User: The target is an acyl-CoA thioesterase from Nocardiaceae, possibly a single domain of it. The site spans helices, strands and loops, and the binder is a nanobody.

Target sequence: MTLSHRPTRAGSIVTETHVPAYLALELATTAFAEALPDLTGGMFEGEDVVIAHLEASFGRELLVGDVDVDVALRKIGRTSLEIEVTIEQTDHPAGPIRFRFVLVHVVNGRSATIPSELREVLEKLVN

Starting nanobody: QVQLVESGGGLVQAGGSLRLSCAVSGRTVGSLAMGWFRQAPGKEREFVATINGDGSRTLYADSVKGRFTISRDTAKNMVFLQMNSLKIEDTALYYCAVSKRIGLRGAYKEEQYVYWGQGTQVTVSS

A model of the two together, with the target as the first chain:
Amino acid sequence: MTLSHRPTRAGSIVTETHVPAYLALELATTAFAEALPDLTGGMFEGEDVVIAHLEASFGRELLVGDVDVDVALRKIGRTSLEIEVTIEQTDHPAGPIRFRFVLVHVVNGRSATIPSELREVLEKLVN
Amino acid sequence: QVQLVESGGGLVQAGGSLRLSCAVSGRTVGSLAMGWFRQAPGKEREFVATINGDGSRTLYADSVKGRFTISRDTAKNMVFLQMNSLKIEDTALYYCAVSKRIGLRGAYKEEQYVYWGQGTQVTVSS
């Protein structure tokens, strides 16, 4: 995966070398949305969850370039999943950028339990 | 349930080549990293190679760099290990495994892997 930049919603362009934090968040959400079906054995996709909580930790400024992205399941609640997305930049060890997402299962706009069959699959994947 | 089936092992003379295959069935794991480990008689199981979810990144044990190549076919849920210039020291039971992660963080550690095959024997003779 690659961190890149584009014009902001206000039309300004970020610097050639530095990437605003909101673009790293965009990459992180894309990464977990793409991983979610494989992590859940096809039982959940992006529309089956909402983000209820987000924390982010940044080590240093983000640079344009290739990154290593990792997605890991950290915890399983009654209605929720905690997923960590880690973004590292190769050959520039500024420390990883970490996003912790709390995703809540939703059905018809309301929170719902994690089905027991899915819970059994997910428990094998918890890091 | 997820099952991993290795194939392609066998007897080969030193300097020869083998290609191992691993098929994953039961569900798709296409974005999860996958790896190969091996265990020689009387030794601990050791890391050989890993490939990330989209196949863009690989990591190899120093002992196999330049001789072994890991690859994957995401559409078919398969991972491969091309083994060239085989040495007697490569004799082992070879296991494929599916990582808990998309990326290669901690890929050399056995605890990072959730599903394991039963292994395929590779024997290199002089």
């Amino acid at each position: 995966m690659t961190l890149s930049h584009r014009p902001t919603r206000a039309g300004s362009i970020v610097t050639e070398t530095h990437v605003p934090a909101y673009l790293a968040l965009e990459l992180a959400t894309t990464a977990f949305a793409e991983a979610l079906p494989d992590l859940t054995g096809g039982m959940f996709e992006g529309e089956d969850v909402v983000i209820a909580h987000l924390e982010a930790s940044f080590g240093r400024e983000l640079l344009v370039g290739d990154v290593d992205v990792d997605v890991a399941l950290r915890k399983i609640g009654r209605t929720s999943l905690e997923i960590e997305v880690t973004i590292e930049q190769t050959d520039h060890p500024a420390g990883p950028i970490r996003f912790r997402f709390v995703l809540v299962h939703v059905v018809n706009g309301r929170s719902a339990t994690i089905p027991s069959e899915l819970r059994e699959v997910l428990e094998k994947l918890v890091n | 349930q997820v099952q991993l089936v290795e194939s392609g092992g066998g007897l080969v003379q030193a300097g020869g080549s083998l290609r191992l295959s691993c098929a994953v069935s039961g569900r798709t794991v296409g974005s999860l990293a996958m790896g190969w480990f091996r265990q020689a008689p009387g030794k601990e199981r050791e890391f050989v190679a890993t490939i990330n979810g989209d196949g863009s990144r690989t990591l190899y044990a120093d002992s196999v760099k330049g001789r072994f190549t890991i690859s994957r076919d995401t559409a078919k849920n398969m991972v491969f290990l091309q083994m060239n210039s085989l040495k007697i020291e490569d004799t082992a039971l070879y296991y494929c495994a599916v990582s808990k992660r998309i990326g290669l963080r901690g890929a050399y550690k056995e605890e990072q892997y959730v599903y394991w095959g039963q292994g395929t024997q590779v024997t290199v003779s002089s």

What does the interface look like?

Advisor: All structures and binding outcomes here come from computation, and none is measured. Numbering runs sequentially along each chain, without an antibody scheme. The binder's CDR1 lies by the target's helical Asp38, CDR2 reaches strand residue Asp68, and CDR3 covers the target from Asp70 to Ala72 and from Lys124 to Asn127.

User: What does the replacement Arg57Lys do in CDR2?

Advisor: Arg57 forms a salt bridge with the target's Asp68. Lysine is predicted to be tolerated, with about the same result, so the starting design remains the current lead. The bridge survives, although binder Thr28 loses a hydrogen bond to target Asp38. Either positive side chain seems to serve.

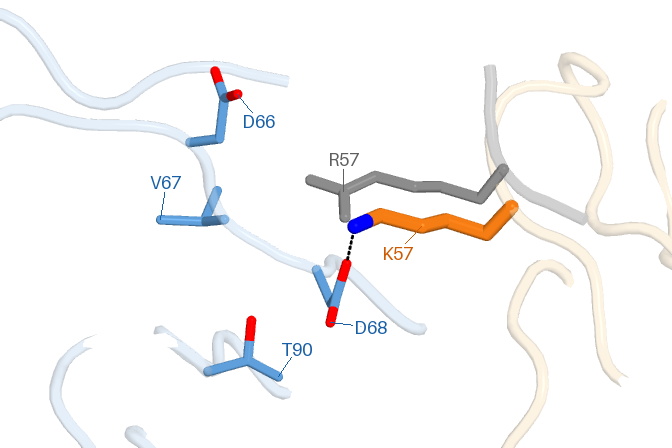
Arg57Lys near target Asp68 and Thr90, with the old side chain gray, the new one orange and target residues blue. In every panel, a dashed line is a polar contact in that particular model; the text goes by what most predictions agree on, which may be fewer bonds.

User: What about Arg27Glu in CDR1?

Advisor: Arg27 rests against the target's loop residue Gly41. The replacement is predicted to be damaging and is dropped. No reliable binding arrangement emerges, so new contacts are unknown. A negative charge may be unwelcome so near the target's Asp38.

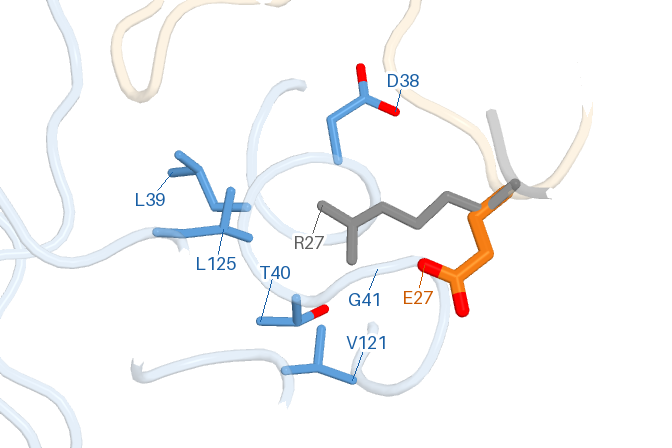
Arg27Glu with target Asp38, Leu39 and Gly41.

User: And Tyr115Lys in CDR3?

Advisor: Tyr115 only grazes the target's Val121 and Lys124. The variant is inferior by the score and is set aside, with its position on the target uncertain. Such faint contacts explain little, but the added positive charge could repel target Lys124.

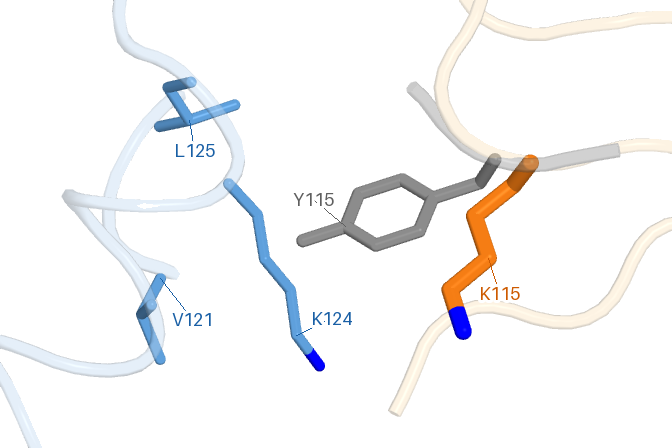
Tyr115Lys beside target Val121, Lys124 and Leu125.

User: How does Gly103Tyr fare, also in CDR3?

Advisor: The backbone of Gly103 hydrogen-bonds to the target's Asp70. Tyrosine is predicted to be damaging, so glycine stays. The complex cannot be modelled reliably. Perhaps the ring crowds the target strand, or the loop needs glycine's flexibility.

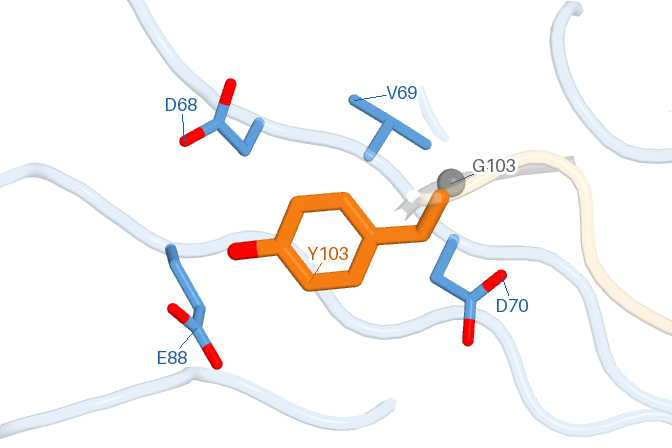
Gly103Tyr with target Asp68, Val69, Asp70 and Glu88.

User: What happens with Ser31Thr in CDR1?

Advisor: Ser31 lies against the target's Asp38, hydrogen-bonding to it through both backbone and side chain. Threonine is predicted to be advantageous and enters the current lead. Both bonds persist, though the close packing does not. Elsewhere, binder Arg57 settles against target Asp68, and binder Ile102 gains a backbone-to-backbone hydrogen bond with target Val71. Threonine's branching may steady the loop while preserving the hydroxyl.

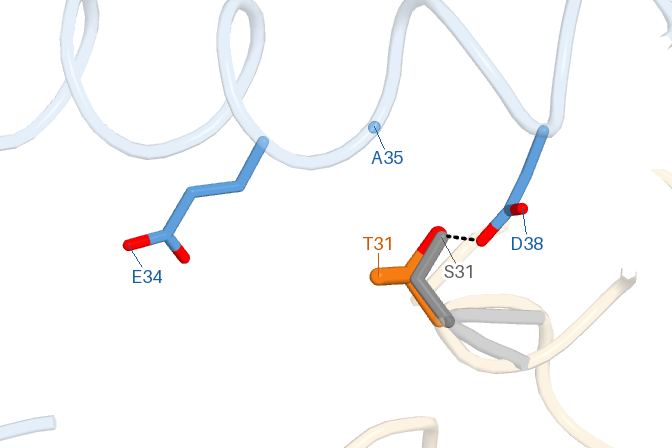
Ser31Thr near target Glu34, Ala35 and Asp38.

User: What about Val114Ala in CDR3?

Advisor: Val114 sits against the target's Lys124 and Leu125. This variant is superior by the score and becomes the current lead. Alanine keeps only the Lys124 contact, which binder Tyr115 now shares. Binder Arg27 moves from target Gly41 to the backbone of Asp38, and binder Gly103 loses its bond to Asp70. These contacts don't clearly explain the gain, though a smaller side chain may let the loop settle more easily.

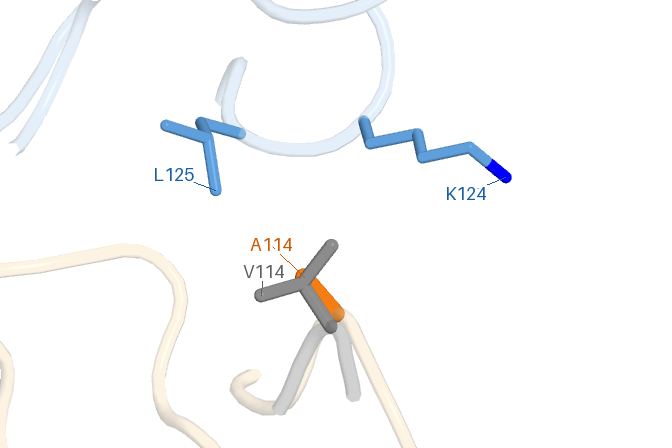
Val114Ala facing target Lys124 and Leu125.

User: Does Thr28Ser in CDR1 change anything?

Advisor: Thr28 has no consistent target contact at this stage. Serine is predicted to be tolerated, making little difference, and is not adopted. It hydrogen-bonds to the target's Asp38, as does the backbone of binder Gly30. Binder Arg27 regains target Gly41, while Ala114 leaves target Lys124. An extra hydrogen bond may add little when water can supply one too.

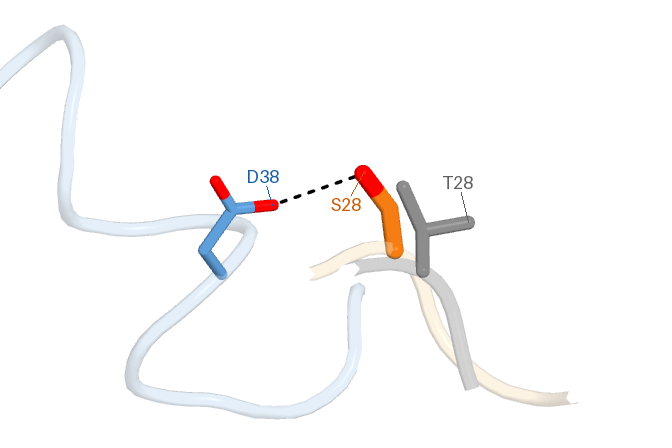
Thr28Ser next to target Asp38.

User: What does Ile102Asn do in CDR3?

Advisor: Ile102 nestles against the target's Ala35 and Val71, pairing backbones with the latter. Asparagine is predicted to be severely damaging and is discarded. It touches target Asp70 and Val71 and hydrogen-bonds to Val71's backbone, but the backbone pairing and Ala35 contact disappear. Binder residues 29, 30 and 32 gain contacts with target Asp38, while Arg27, Arg105 and Ala114 each lose a contact. A polar amide probably suits this nonpolar patch poorly.

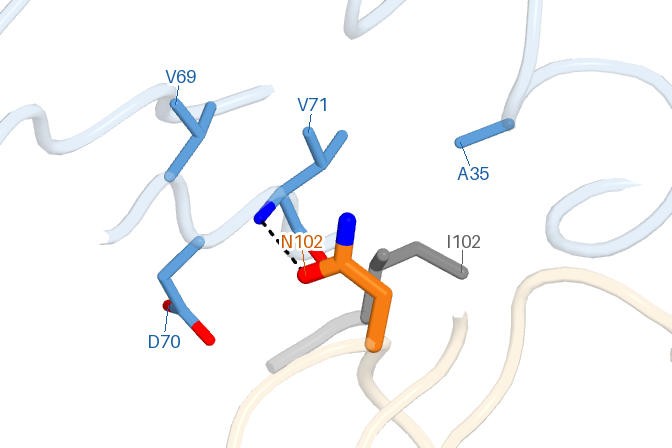
Ile102Asn among target Ala35, Val69, Asp70 and Val71.

User: How about Gly30Leu + Leu32Gly in CDR1?

Advisor: Gly30 brushes the target's Asp38, and Leu32 brushes Asp38 and Leu39. The pair is far inferior by the score and is not kept. No dependable complex results. Added bulk at 30 or lost bulk at 32 could distort the loop, but their effects cannot be separated.

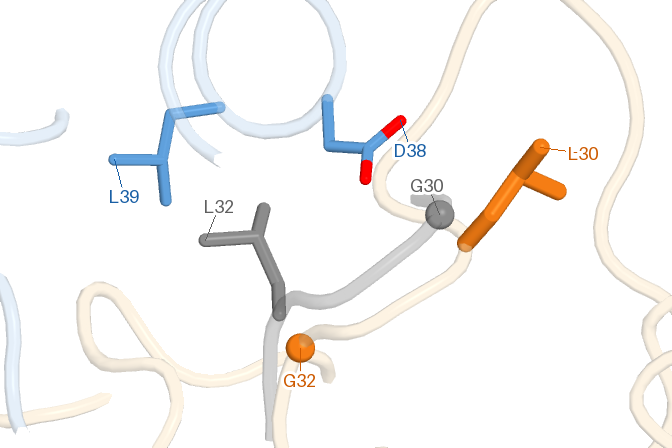
Gly30Leu + Leu32Gly by target Asp38 and Leu39.

User: And Asp54Ser + Ile102Val?

Advisor: Asp54, in CDR2, has no lasting target contact, while Ile102 still meets the target's Ala35 and Val71. Together the replacements are predicted to be advantageous, and both join the current lead. Ser54 makes no steady contact either. Val102 keeps the packing and backbone bond with target Val71, leaving Ala35 to binder Thr31. Binder Arg27 and Gly30 engage target Gly41 and Asp38 respectively, and Ala114 loses target Lys124. Valine preserves nonpolar character, and removing aspartate may help near an acidic surface, but neither can be credited alone.

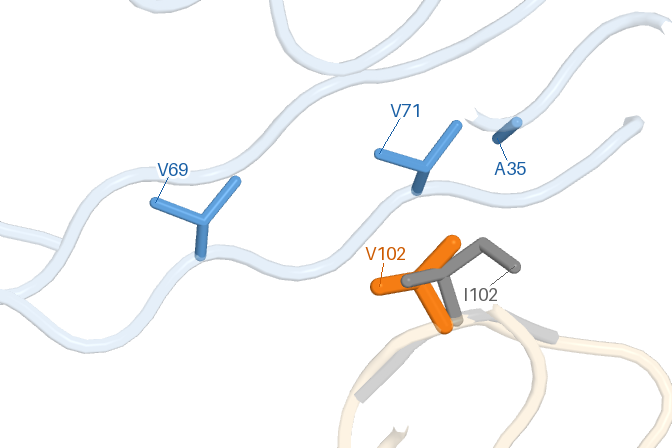
Ile102Val with target Ala35, Val69 and Val71.

User: What about Arg57Tyr in CDR2?

Advisor: Arg57 both leans on the target's Asp68 and forms a salt bridge with it. Tyrosine is predicted to be strongly damaging, so arginine stays. The binder has no trustworthy placement. Since lysine is tolerated in the earlier round, positive charge is probably what this position needs.

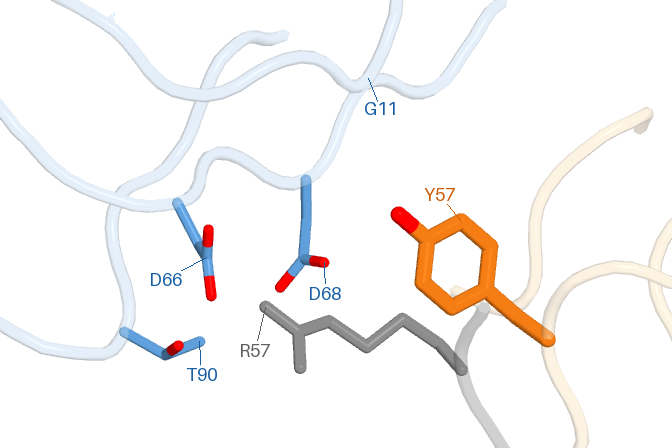
Arg57Tyr near target Asp66, Asp68 and Thr90.

User: How does Tyr108Gly + Tyr115Ile fare in CDR3?

Advisor: Tyr108 makes no persistent target contact, and Tyr115 rests on the target's Lys124. The combination is superior by the score and becomes the current lead. Neither new residue touches the target consistently. Binder Lys100 trades packing against target Asn127 for a hydrogen bond from its own backbone, and Val102 gains target Asp70. Binder Arg105 loses target Asp70 and its salt bridge to Glu88, and nears the positive Arg74. The contacts leave the gain unexplained; it may reflect loop shape, and could come from either replacement or both.

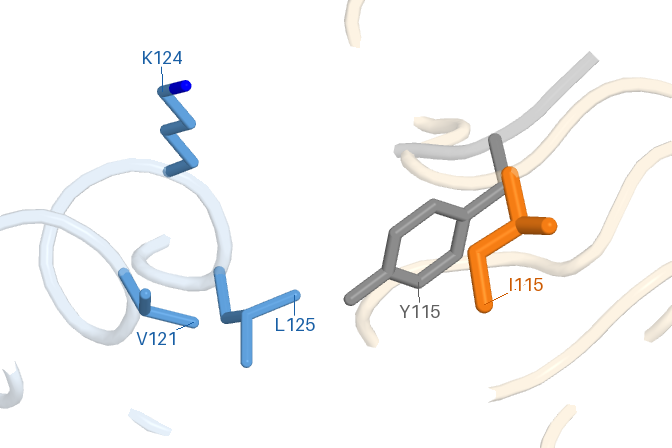
Tyr115Ile alongside target Val121, Lys124 and Leu125.

User: What happens with Arg105Pro in CDR3?

Advisor: Arg105 now forms a salt bridge with the target's Glu84, close to the like charges of Arg74 and Arg98. Proline is far inferior by the score and is left out. It makes no stable target contact, and binder Gln112 loses its hydrogen bond to target Asn127. Both the missing bridge and proline's backbone constraint could contribute.

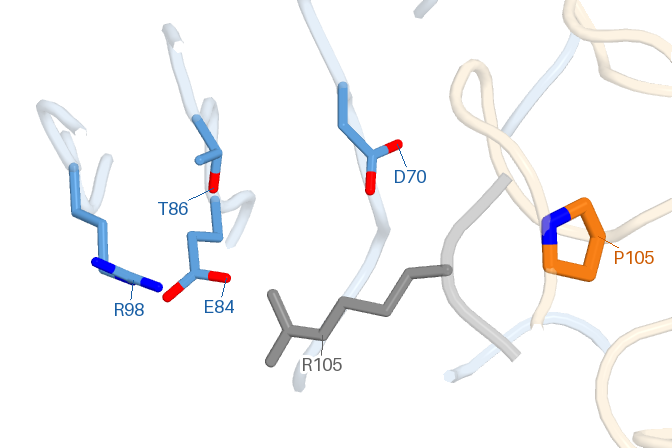
Arg105Pro with target Asp70, Glu84, Thr86 and Arg98.

User: What about Gly30Leu + Leu32Phe in CDR1?

Advisor: Gly30's backbone now hydrogen-bonds to the target's Asp38, and Leu32 sits against Asp38 and Leu39. The pair is predicted to be highly damaging and is not carried forward. The docking is too uncertain to assign contacts. Both unfavorable CDR1 pairs share Gly30Leu, which makes it a suspect, but both also remove Leu32.

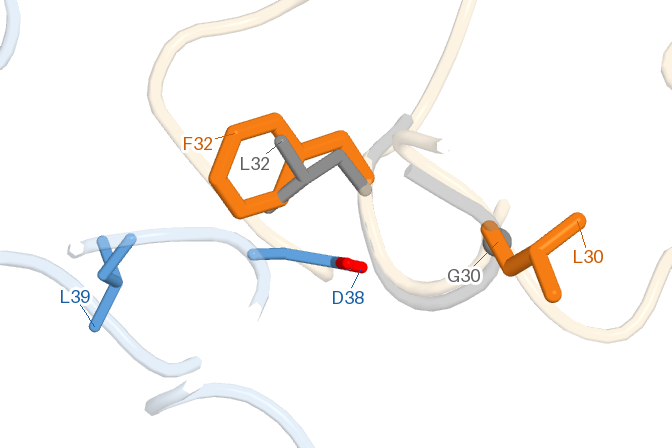
Gly30Leu + Leu32Phe beside target Asp38 and Leu39.

User: And Arg101Leu + Ala114Trp in CDR3?

Advisor: Arg101 forms a salt bridge with the target's Asp70 and covers Ala72, near the positive Arg74. Ala114 just skims target Lys124 and Leu125. This variant is far inferior by the score, leaving the current lead unchanged. No credible arrangement is found. Leucine cannot form the bridge, and tryptophan adds bulk where shrinking valine helps, so either could be responsible.

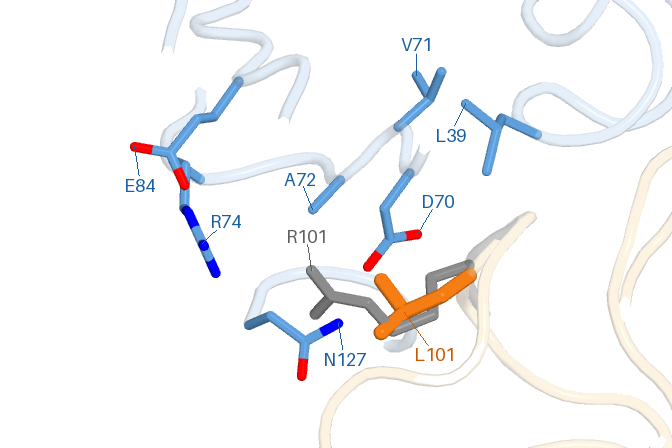
Arg101Leu near target Asp70, Ala72 and Arg74.

User: What does Lys100Met do in CDR3?

Advisor: Lys100 lies along the target's Leu125, and its backbone hydrogen-bonds to Asn127. Methionine is predicted to be very damaging, so lysine stays. The model cannot place the binder with confidence. Methionine could in principle make both contacts, so the lost charge may matter, although no salt bridge is seen to confirm that.

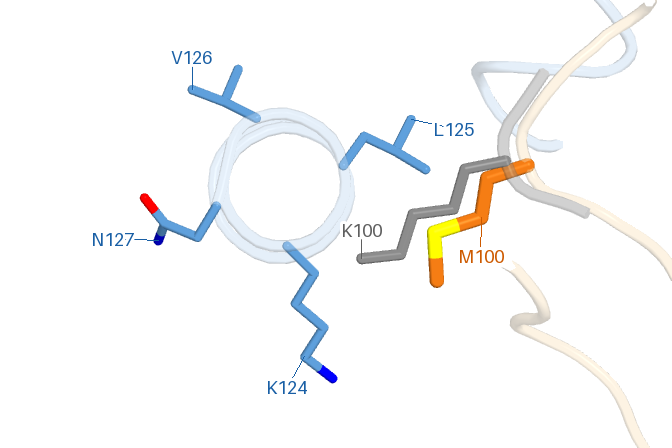
Lys100Met with target Lys124, Leu125, Val126 and Asn127.

User: Which design is best overall?

Advisor: It carries Ser31Thr + Asp54Ser + Ile102Val + Tyr108Gly + Val114Ala + Tyr115Ile. It is far superior to the start by the score, and its interface is modelled with confidence.

Final nanobody: QVQLVESGGGLVQAGGSLRLSCAVSGRTVGTLAMGWFRQAPGKEREFVATINGSGSRTLYADSVKGRFTISRDTAKNMVFLQMNSLKIEDTALYYCAVSKRVGLRGAGKEEQYAIWGQGTQVTVSS

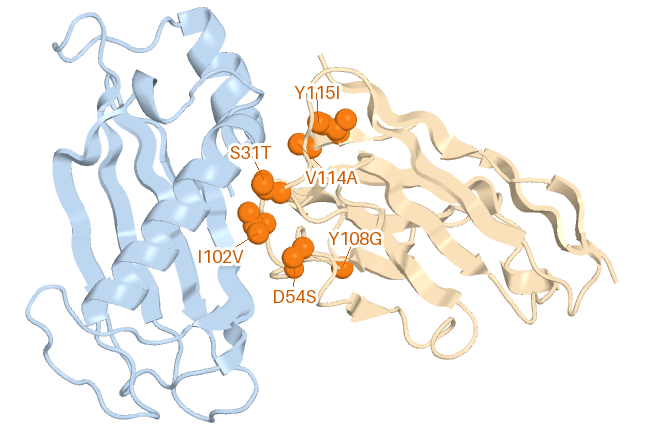
The final complex, with the target pale blue, the binder pale orange and side chains that differ from the start as orange spheres.

User: What does this target want from a binder?

Advisor: The predictions favor positive side chains facing its acidic strands: arginine or lysine at binder position 57 for target Asp68, Arg101 for Asp70 and Arg105 for Glu84, though Arg101 is never changed alone. They favor a branched nonpolar residue at 102, pairing backbones with target Val71, followed by glycine at 103.

Around the target's Asp38, they favor threonine at binder position 31 and keeping Gly30 and Leu32, with Arg27 by target Gly41. At the target's chain end, they favor binder Lys100 against Leu125 and a small residue at 114, with Gln112 reaching target Asn127.

The predictions argue against a negative charge at binder position 27, an uncharged replacement at 57 or 100, a polar amide at 102, a bulky ring at 103, proline at 105, lysine at 115, and changing 30 and 32 together.